# Shaping a nanobody against thioredoxin

The target is a thioredoxin from Bacillales. The site combines a helix end and its adjoining loop with the last helix and C-terminal tail.

Target sequence: MKSIVSFAEWNELVEQEKQFLLFVKSENCSVCDGLLPQVEALGKDYPFPFYKMNVTETPEIAGQLSLFSAPVVLLFNNGKEYARFARFVQMGELKRRMDELVEWGNENV

Starting nanobody: QLQLVESGGGLVQAGGSMRLSCAASRNIIINIAGWHRQAPGKQRELVAKIFKDSTKSADSVKGRFTISRDNTKNTVYLQMNSLKVEDTAVYYCAANFSGETKTYWGQGTQVTVSS

Predicted starting complex, target first:
Amino acid sequence: MKSIVSFAEWNELVEQEKQFLLFVKSENCSVCDGLLPQVEALGKDYPFPFYKMNVTETPEIAGQLSLFSAPVVLLFNNGKEYARFARFVQMGELKRRMDELVEWGNENV
Amino acid sequence: QLQLVESGGGLVQAGGSMRLSCAASRNIIINIAGWHRQAPGKQRELVAKIFKDSTKSADSVKGRFTISRDNTKNTVYLQMNSLKVEDTAVYYCAANFSGETKTYWGQGTQVTVSS
Repeated sequence: MKSIVSFAEWNELVEQEKQFLLFVKSENCSVCDGLLPQVEALGKDYPFPFYKMNVTETPEIAGQLSLFSAPVVLLFNNGKEYARFARFVQMGELKRRMDELVEWGNENV
Repeated sequence: QLQLVESGGGLVQAGGSMRLSCAASRNIIINIAGWHRQAPGKQRELVAKIFKDSTKSADSVKGRFTISRDNTKNTVYLQMNSLKVEDTAVYYCAANFSGETKTYWGQGTQVTVSS
């Protein structure tokens, strides 16, 4: 899972990637540490990239996305937020929305 | 370099069966895949696609063609039964791999159904 560490990287990602997952963490977050491996393990099942960011390192991105807590999992489609999961991320619902994103967005296969 | 390679095409009599294979050139997981075909003078059309345990097929091949995959071999299959002359086409494999939104295409394999 690749880290987004600058606002320039974020802007490029939003402009260029058709679909992606963003995992939002903070420093000293045990809930984030428990959730990250579970989300990362999904990566092999989906045809879009997963990224992570630490809100402490990227306050400009956190402000733009209105990130008030961690963990947060975001799904993006065509540069726009498709779904948001905060606090108690339910893996079943996350997977369901990720499946929708693939089925809805992969018209050329 | 990552490639999709089709195999299994050829000449078959109407009513016969044939299985096409599409293999990735590297050990990478196929997430979503499809078979398309193009008959002479026609546009390329979707035949069947697979994502996880979900499959979809064109109405023209429903009940006759089955798409499947084996991720341990990075291979996608098209089982074609009850073949008809109108199934004659070049068959192309298409896939997206884990972590990428890019669609990869094979070079195609000819299927010819004779009466």

All structures and binding outcomes here are computed predictions, not measurements. Numbering is sequential along each chain and follows no antibody scheme.

At the start, the binder's CDR1 and CDR3 loops meet the target stretch around Lys44 to Pro47, while CDR2 reaches target Tyr46, Asp99 and Val102. Each design changes the binder of the running best, initially this starting nanobody.

## CDR3 and its CDR1 neighbours

Quick check on Ala33Leu with Gly99Leu: gain, loss, or wash?

Prediction: A large loss. Binder Ala33 grazes target Val109, and Gly99 makes a backbone hydrogen bond with target Tyr46. With both leucines, no reliable binding arrangement emerges. Crowding is plausible, but either change could be responsible.

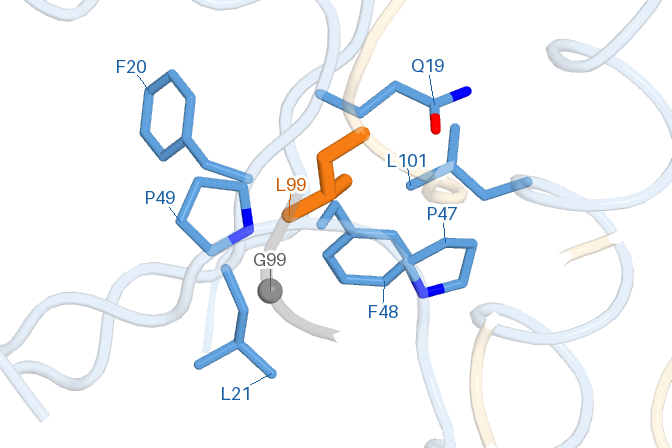
Gly99Leu overlaid on the earlier pose near target Pro47, Phe48 and Pro49, with the old side chain gray, the new one orange and target residues blue. Throughout, dashed lines are the polar contacts of just the one model drawn; the text goes by what most predictions agree on, which may be fewer bonds.

How does Glu100Asn change affinity for the target?

Prediction: It probably raises it, and this design becomes the running best. Both side chains only brush target Pro47 and Phe48, so local contacts explain little. Elsewhere, binder His36 gains packing against target Val109 and a hydrogen bond to the Asn108 backbone, which may help.

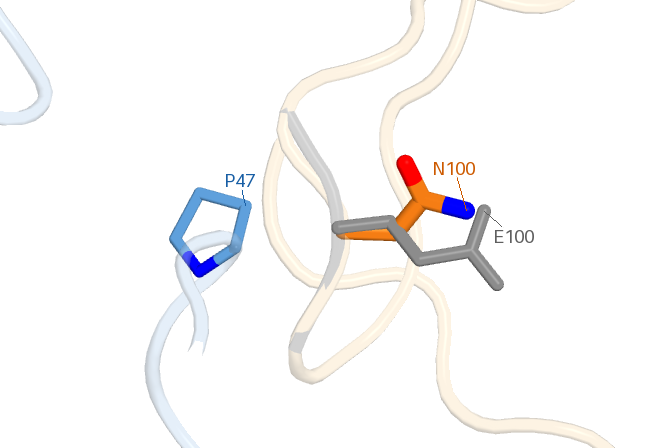
Glu100Asn beside target Pro47.

Weaker or stronger: the binder with Ile29Leu and Ala94Phe?

Prediction: Much weaker. Leu29 still rests against target Lys44, and Phe94 presses on target Val109, which alanine hardly reaches. However, binder Ile32 loses Val109, and hydrogen bonds to target Asn106 and Asn108 disappear. The ring may rearrange the tail unfavorably despite some new contacts.

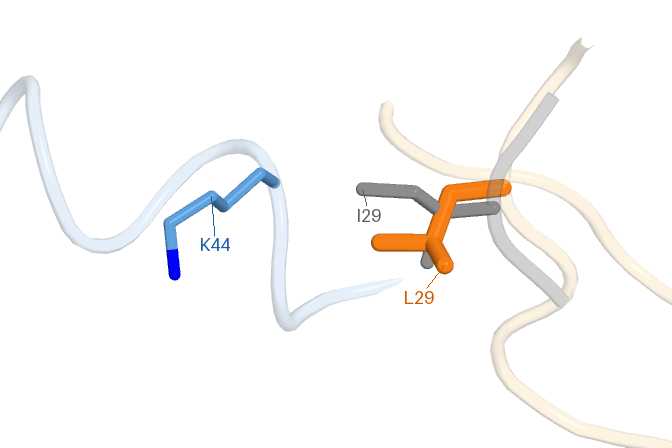
Ile29Leu beside target Lys44.

Is Ala95Tyr a gain, a loss, or a wash?

Prediction: A large loss. Binder Ala95 makes only marginal contact with target Val109, and the tyrosine design has no dependable placement. The ring may not fit at the base of CDR3.

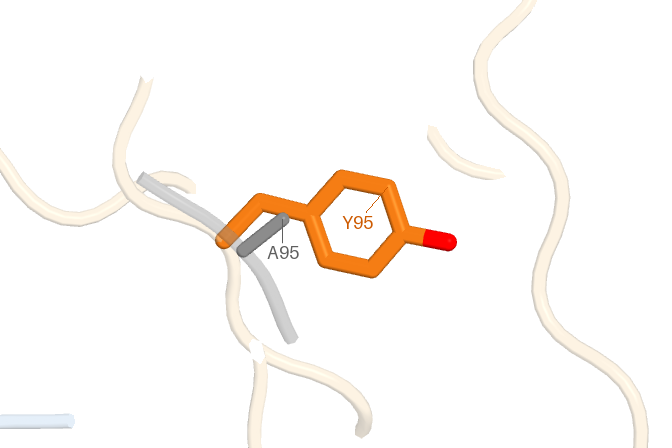
Ala95Tyr, with no target residue close enough to be drawn.

## CDR2 and the contacts around the target loop

What do Phe51Met and Ser98Arg do to affinity?

Prediction: They probably lower it sharply. Binder Phe51 lies against target Tyr46, Asp99 and Val102, while Ser98 hydrogen-bonds to the backbone of target Lys44. Replacing both leaves the complex uncertain, and their effects cannot be separated.

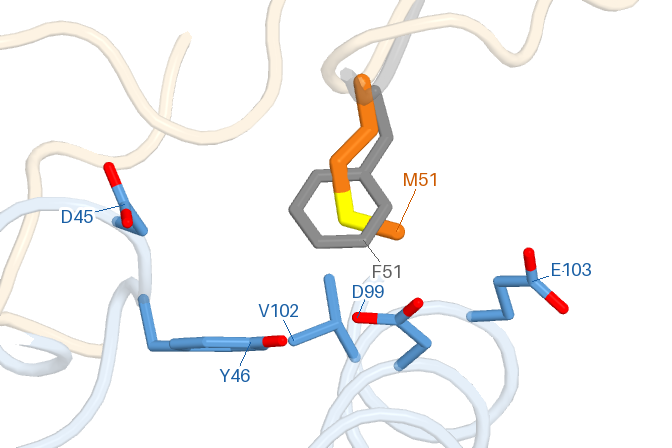
Phe51Met overlaid on the earlier pose near target Tyr46, Asp99 and Val102.

Is binding weaker or stronger with Asn31Ile and Lys49Ile?

Prediction: Much weaker. Ile31 keeps the packing against target Asp45, Tyr46 and Pro47 but drops asparagine's hydrogen bonds to the Lys44 and Asp45 backbone. Binder position 49 loses faint tail contacts, and Asn96 loses its bond to target Asn106. Which loss matters is unclear.

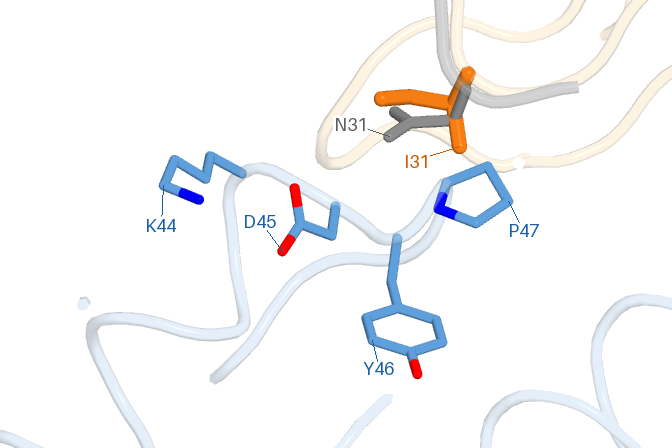
Asn31Ile beside target Lys44, Asp45, Tyr46 and Pro47.

Quick check on Asn96Trp: gain, loss, or wash?

Prediction: A large loss. Binder Asn96 hydrogen-bonds to target Asn106, whereas the tryptophan design finds no settled position. A bulky ring probably cannot stand in for this compact polar contact.

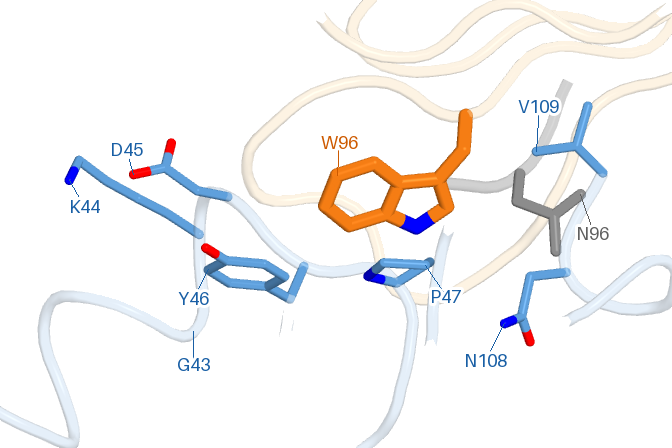
Asn96Trp near target Pro47, Asn108 and Val109.

How do Ile29Tyr and Phe51Lys change affinity?

Prediction: They probably lower it greatly. Binder Ile29 leans on target Lys44, and Phe51 covers target Tyr46 and Val102. The new design cannot be placed reliably. A charge on that largely nonpolar patch may be costly, though Tyr29 could contribute.

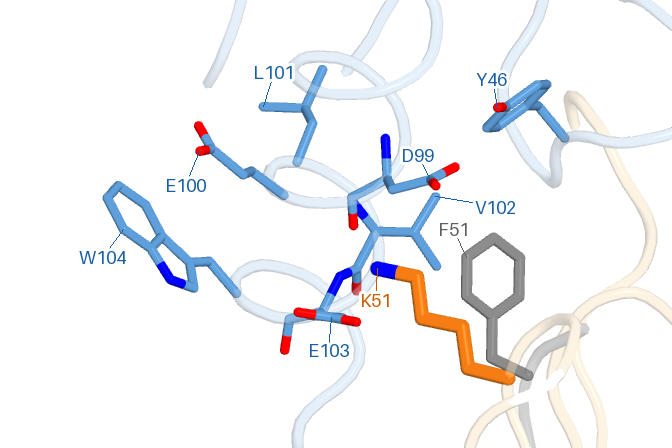
Phe51Lys overlaid on the earlier pose near target Tyr46, Asp99 and Val102.

Weaker or stronger: the binder with Ser98Leu?

Prediction: Much weaker. Leucine lacks the hydroxyl that bonds to the backbone of target Lys44, and no convincing complex emerges. This single change suggests that the position needs small size, a hydrogen bond donor, or both.

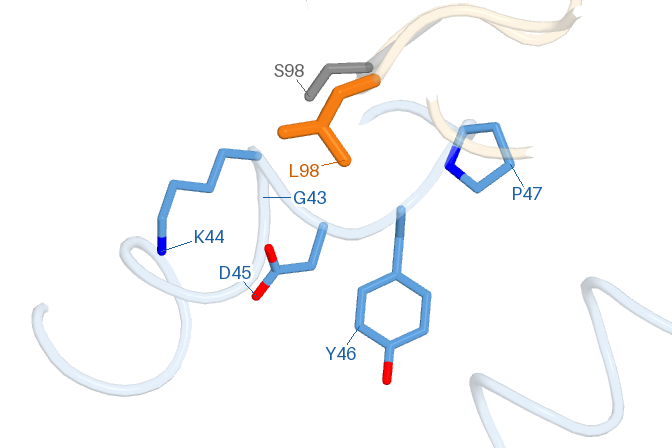
Ser98Leu overlaid on the earlier pose near target Gly43, Lys44 and Asp45.

Gain, loss, or wash for Gly99Leu with Asn100Ile?

Prediction: A large loss. Leu99 keeps the backbone bond with target Tyr46 and adds packing against Gly43, Pro49 and Phe50, while binder position 100 stays peripheral. Binder His36 loses its bond to target Asn108, and Thr101 loses target Lys18. The extra packing may come at the price of a strained loop.

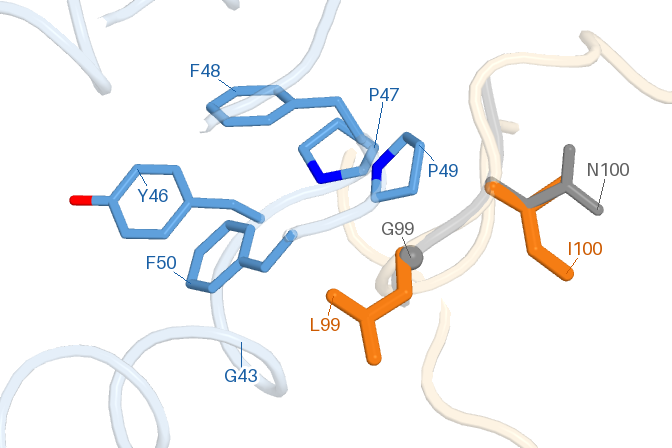
Gly99Leu and Asn100Ile near target Gly43 and Tyr46 through Phe50.

What happens to affinity with Lys49Asp and Ser98Tyr?

Prediction: It probably falls steeply. Binder Lys49 skims the target tail, including Glu107, and Ser98 bonds to target Lys44. The new design has no trustworthy pose. Charge repulsion at 49 and bulk at 98 are both possible causes.

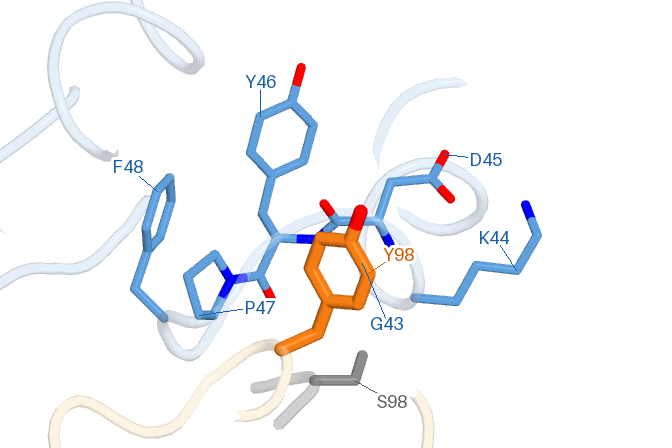
Ser98Tyr overlaid on the earlier pose near target Gly43 through Phe48.

Do Ala94Thr and Gly99Ile make binding weaker or stronger?

Prediction: Much weaker. Branched side chains replace small residues beside target Val109 and Tyr46, and the binding arrangement becomes uncertain. Every design replacing binder Gly99 fares poorly, suggesting that its flexibility matters, although none changes it alone.

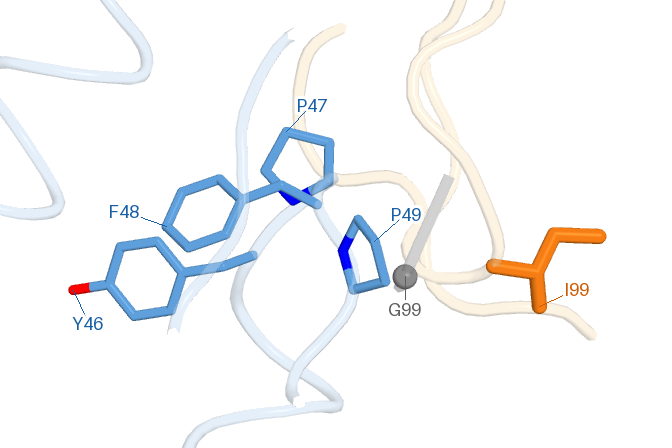
Gly99Ile overlaid on the earlier pose near target Tyr46 through Pro49.

## CDR2 against the last helix

Quick check on Ile29Leu with Phe51Tyr: gain, loss, or wash?

Prediction: A wash, so neither change is kept. Tyr51 retains target Val102, hydrogen-bonds to Asp99 and trades Tyr46 for Glu103. Leu29 eases away from target Lys44. Binder Lys49 gains bonds to the tail while His36 loses its hold there, so the shifts may cancel.

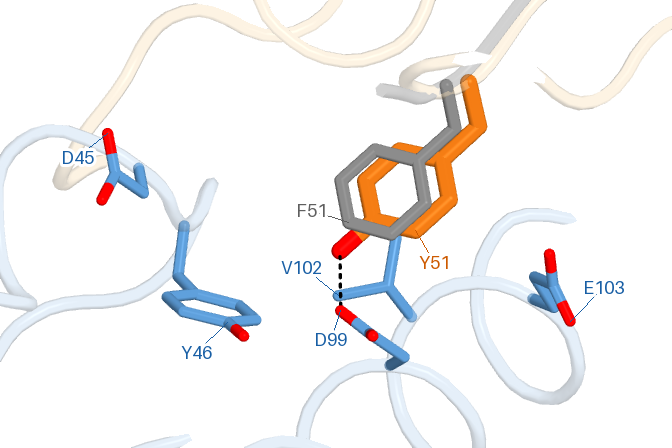
Phe51Tyr near target Tyr46, Asp99, Val102 and Glu103.

How does Phe51Ile change affinity?

Prediction: It probably lowers it greatly. Isoleucine touches target Asn106 but gives up Tyr46, Asp99 and Val102, and new contacts elsewhere do not compensate. Hydrophobicity alone seems insufficient here: the patch appears to need the reach and flat face of an aromatic ring.

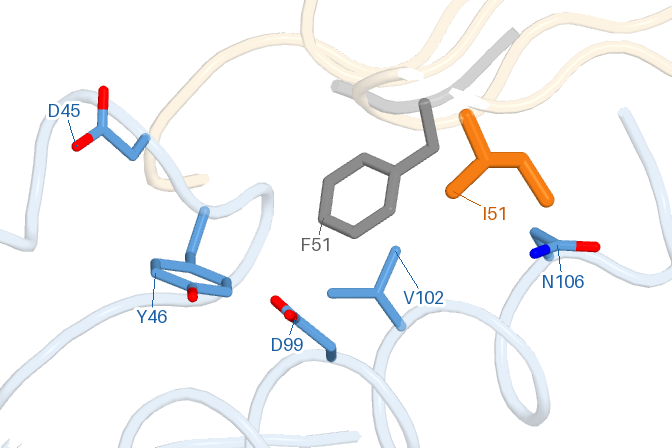
Phe51Ile near target Tyr46, Asp99, Val102 and Asn106.

## Around target Tyr46 and Pro47

Weaker or stronger: the binder with Asn31Val and Thr101Ser?

Prediction: Stronger, and both changes join Asn100 in the running best. Val31 keeps the packing against target Asp45 through Pro47 without asparagine's hydrogen bonds, so those appear dispensable. Ser101 keeps a backbone bond with target Pro47 and exchanges packing against Lys18 and Phe48 for a hydrogen bond to Glu17. Neither change can be credited alone.

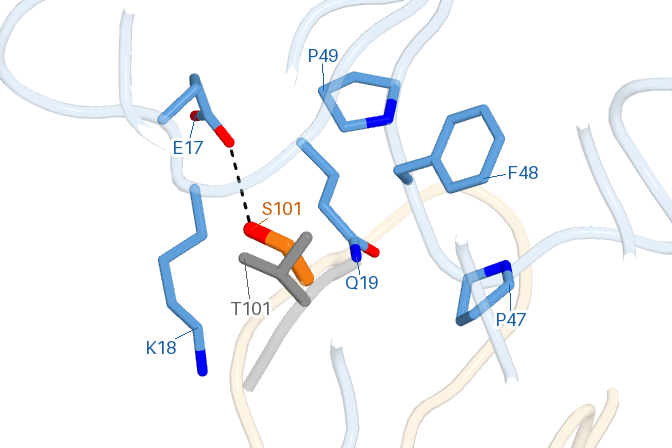
Thr101Ser near target Glu17, Lys18, Pro47 and Phe48.

Are Lys52Phe and Asn100Ile together a gain, a loss, or a wash?

Prediction: A large loss. Binder Lys52 forms a salt bridge with target Asp99 and a hydrogen bond to Tyr46, while binder Asn100 makes only light contact. The new design lacks a credible pose. Phenylalanine can make neither of lysine's bonds, a plausible cause, but Ile100 may also hurt.

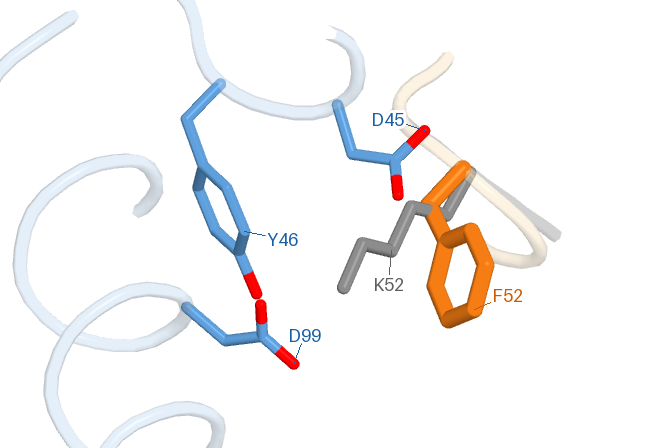
Lys52Phe overlaid on the earlier pose near target Asp45, Tyr46 and Asp99.

How do Ile32Val and Ser101Met change affinity?

Prediction: They probably raise it, and both enter the running best. Val32 keeps target Pro47 and Val109 but releases Asn106. Met101 gives up the hydrogen bonds to target Glu17 and Pro47 and lies across Gln19, Pro47, Phe48 and Glu107. Binder Lys49, Ser54 and Ala94 also gain contacts, while a few others lapse. Broader packing may explain the gain, though the two changes are not separated.

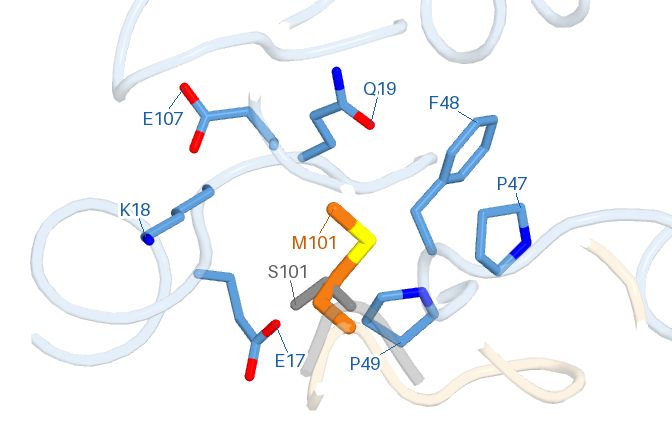
Ser101Met near target Gln19, Pro47, Phe48 and Glu107.

## The whole interface

The best design overall carries Asn31Val, Ile32Val, Glu100Asn and Thr101Met, and is predicted to bind far better than the start, in a confidently modelled complex.

Final nanobody: QLQLVESGGGLVQAGGSMRLSCAASRNIIIVVAGWHRQAPGKQRELVAKIFKDSTKSADSVKGRFTISRDNTKNTVYLQMNSLKVEDTAVYYCAANFSGNMKTYWGQGTQVTVSS

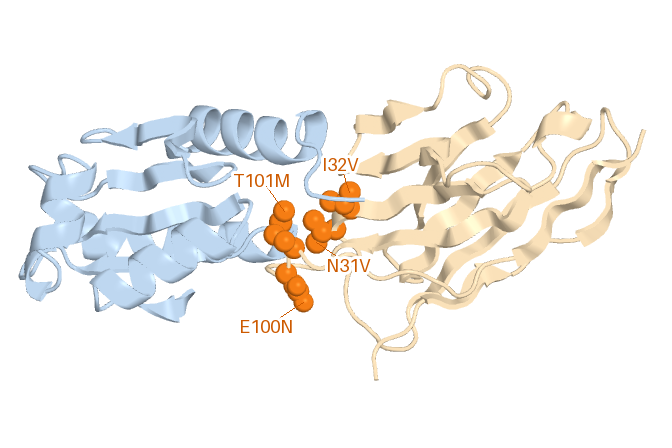
The final complex, with the target pale blue, the binder pale orange and side chains that differ from the start as orange spheres.

The predictions favor a binder that grips the target loop around Tyr46 and Pro47 while reaching the last helix and tail. In CDR2, that means an aromatic ring at 51 over target Val102 and a lysine at 52 paired with target Asp99. In CDR1, compact valines at 31 and 32 suit the packing against the loop and tail.

In CDR3, they favor Ser98, Gly99 and Asn100, which in the final design hydrogen-bond to the target backbone at Gly43, Tyr46 and Pro47. Binder Asn96 holds the tail, and a flexible methionine at 101 covers target Gln19 and Phe48.

They disfavor bulk at binder positions 94, 95, 96, 98 and 99, a nonaromatic residue at 51, and removing the lysines at 49 or 52. That advice is firmest at 51, 95, 96 and 98, where single changes show the predicted cost.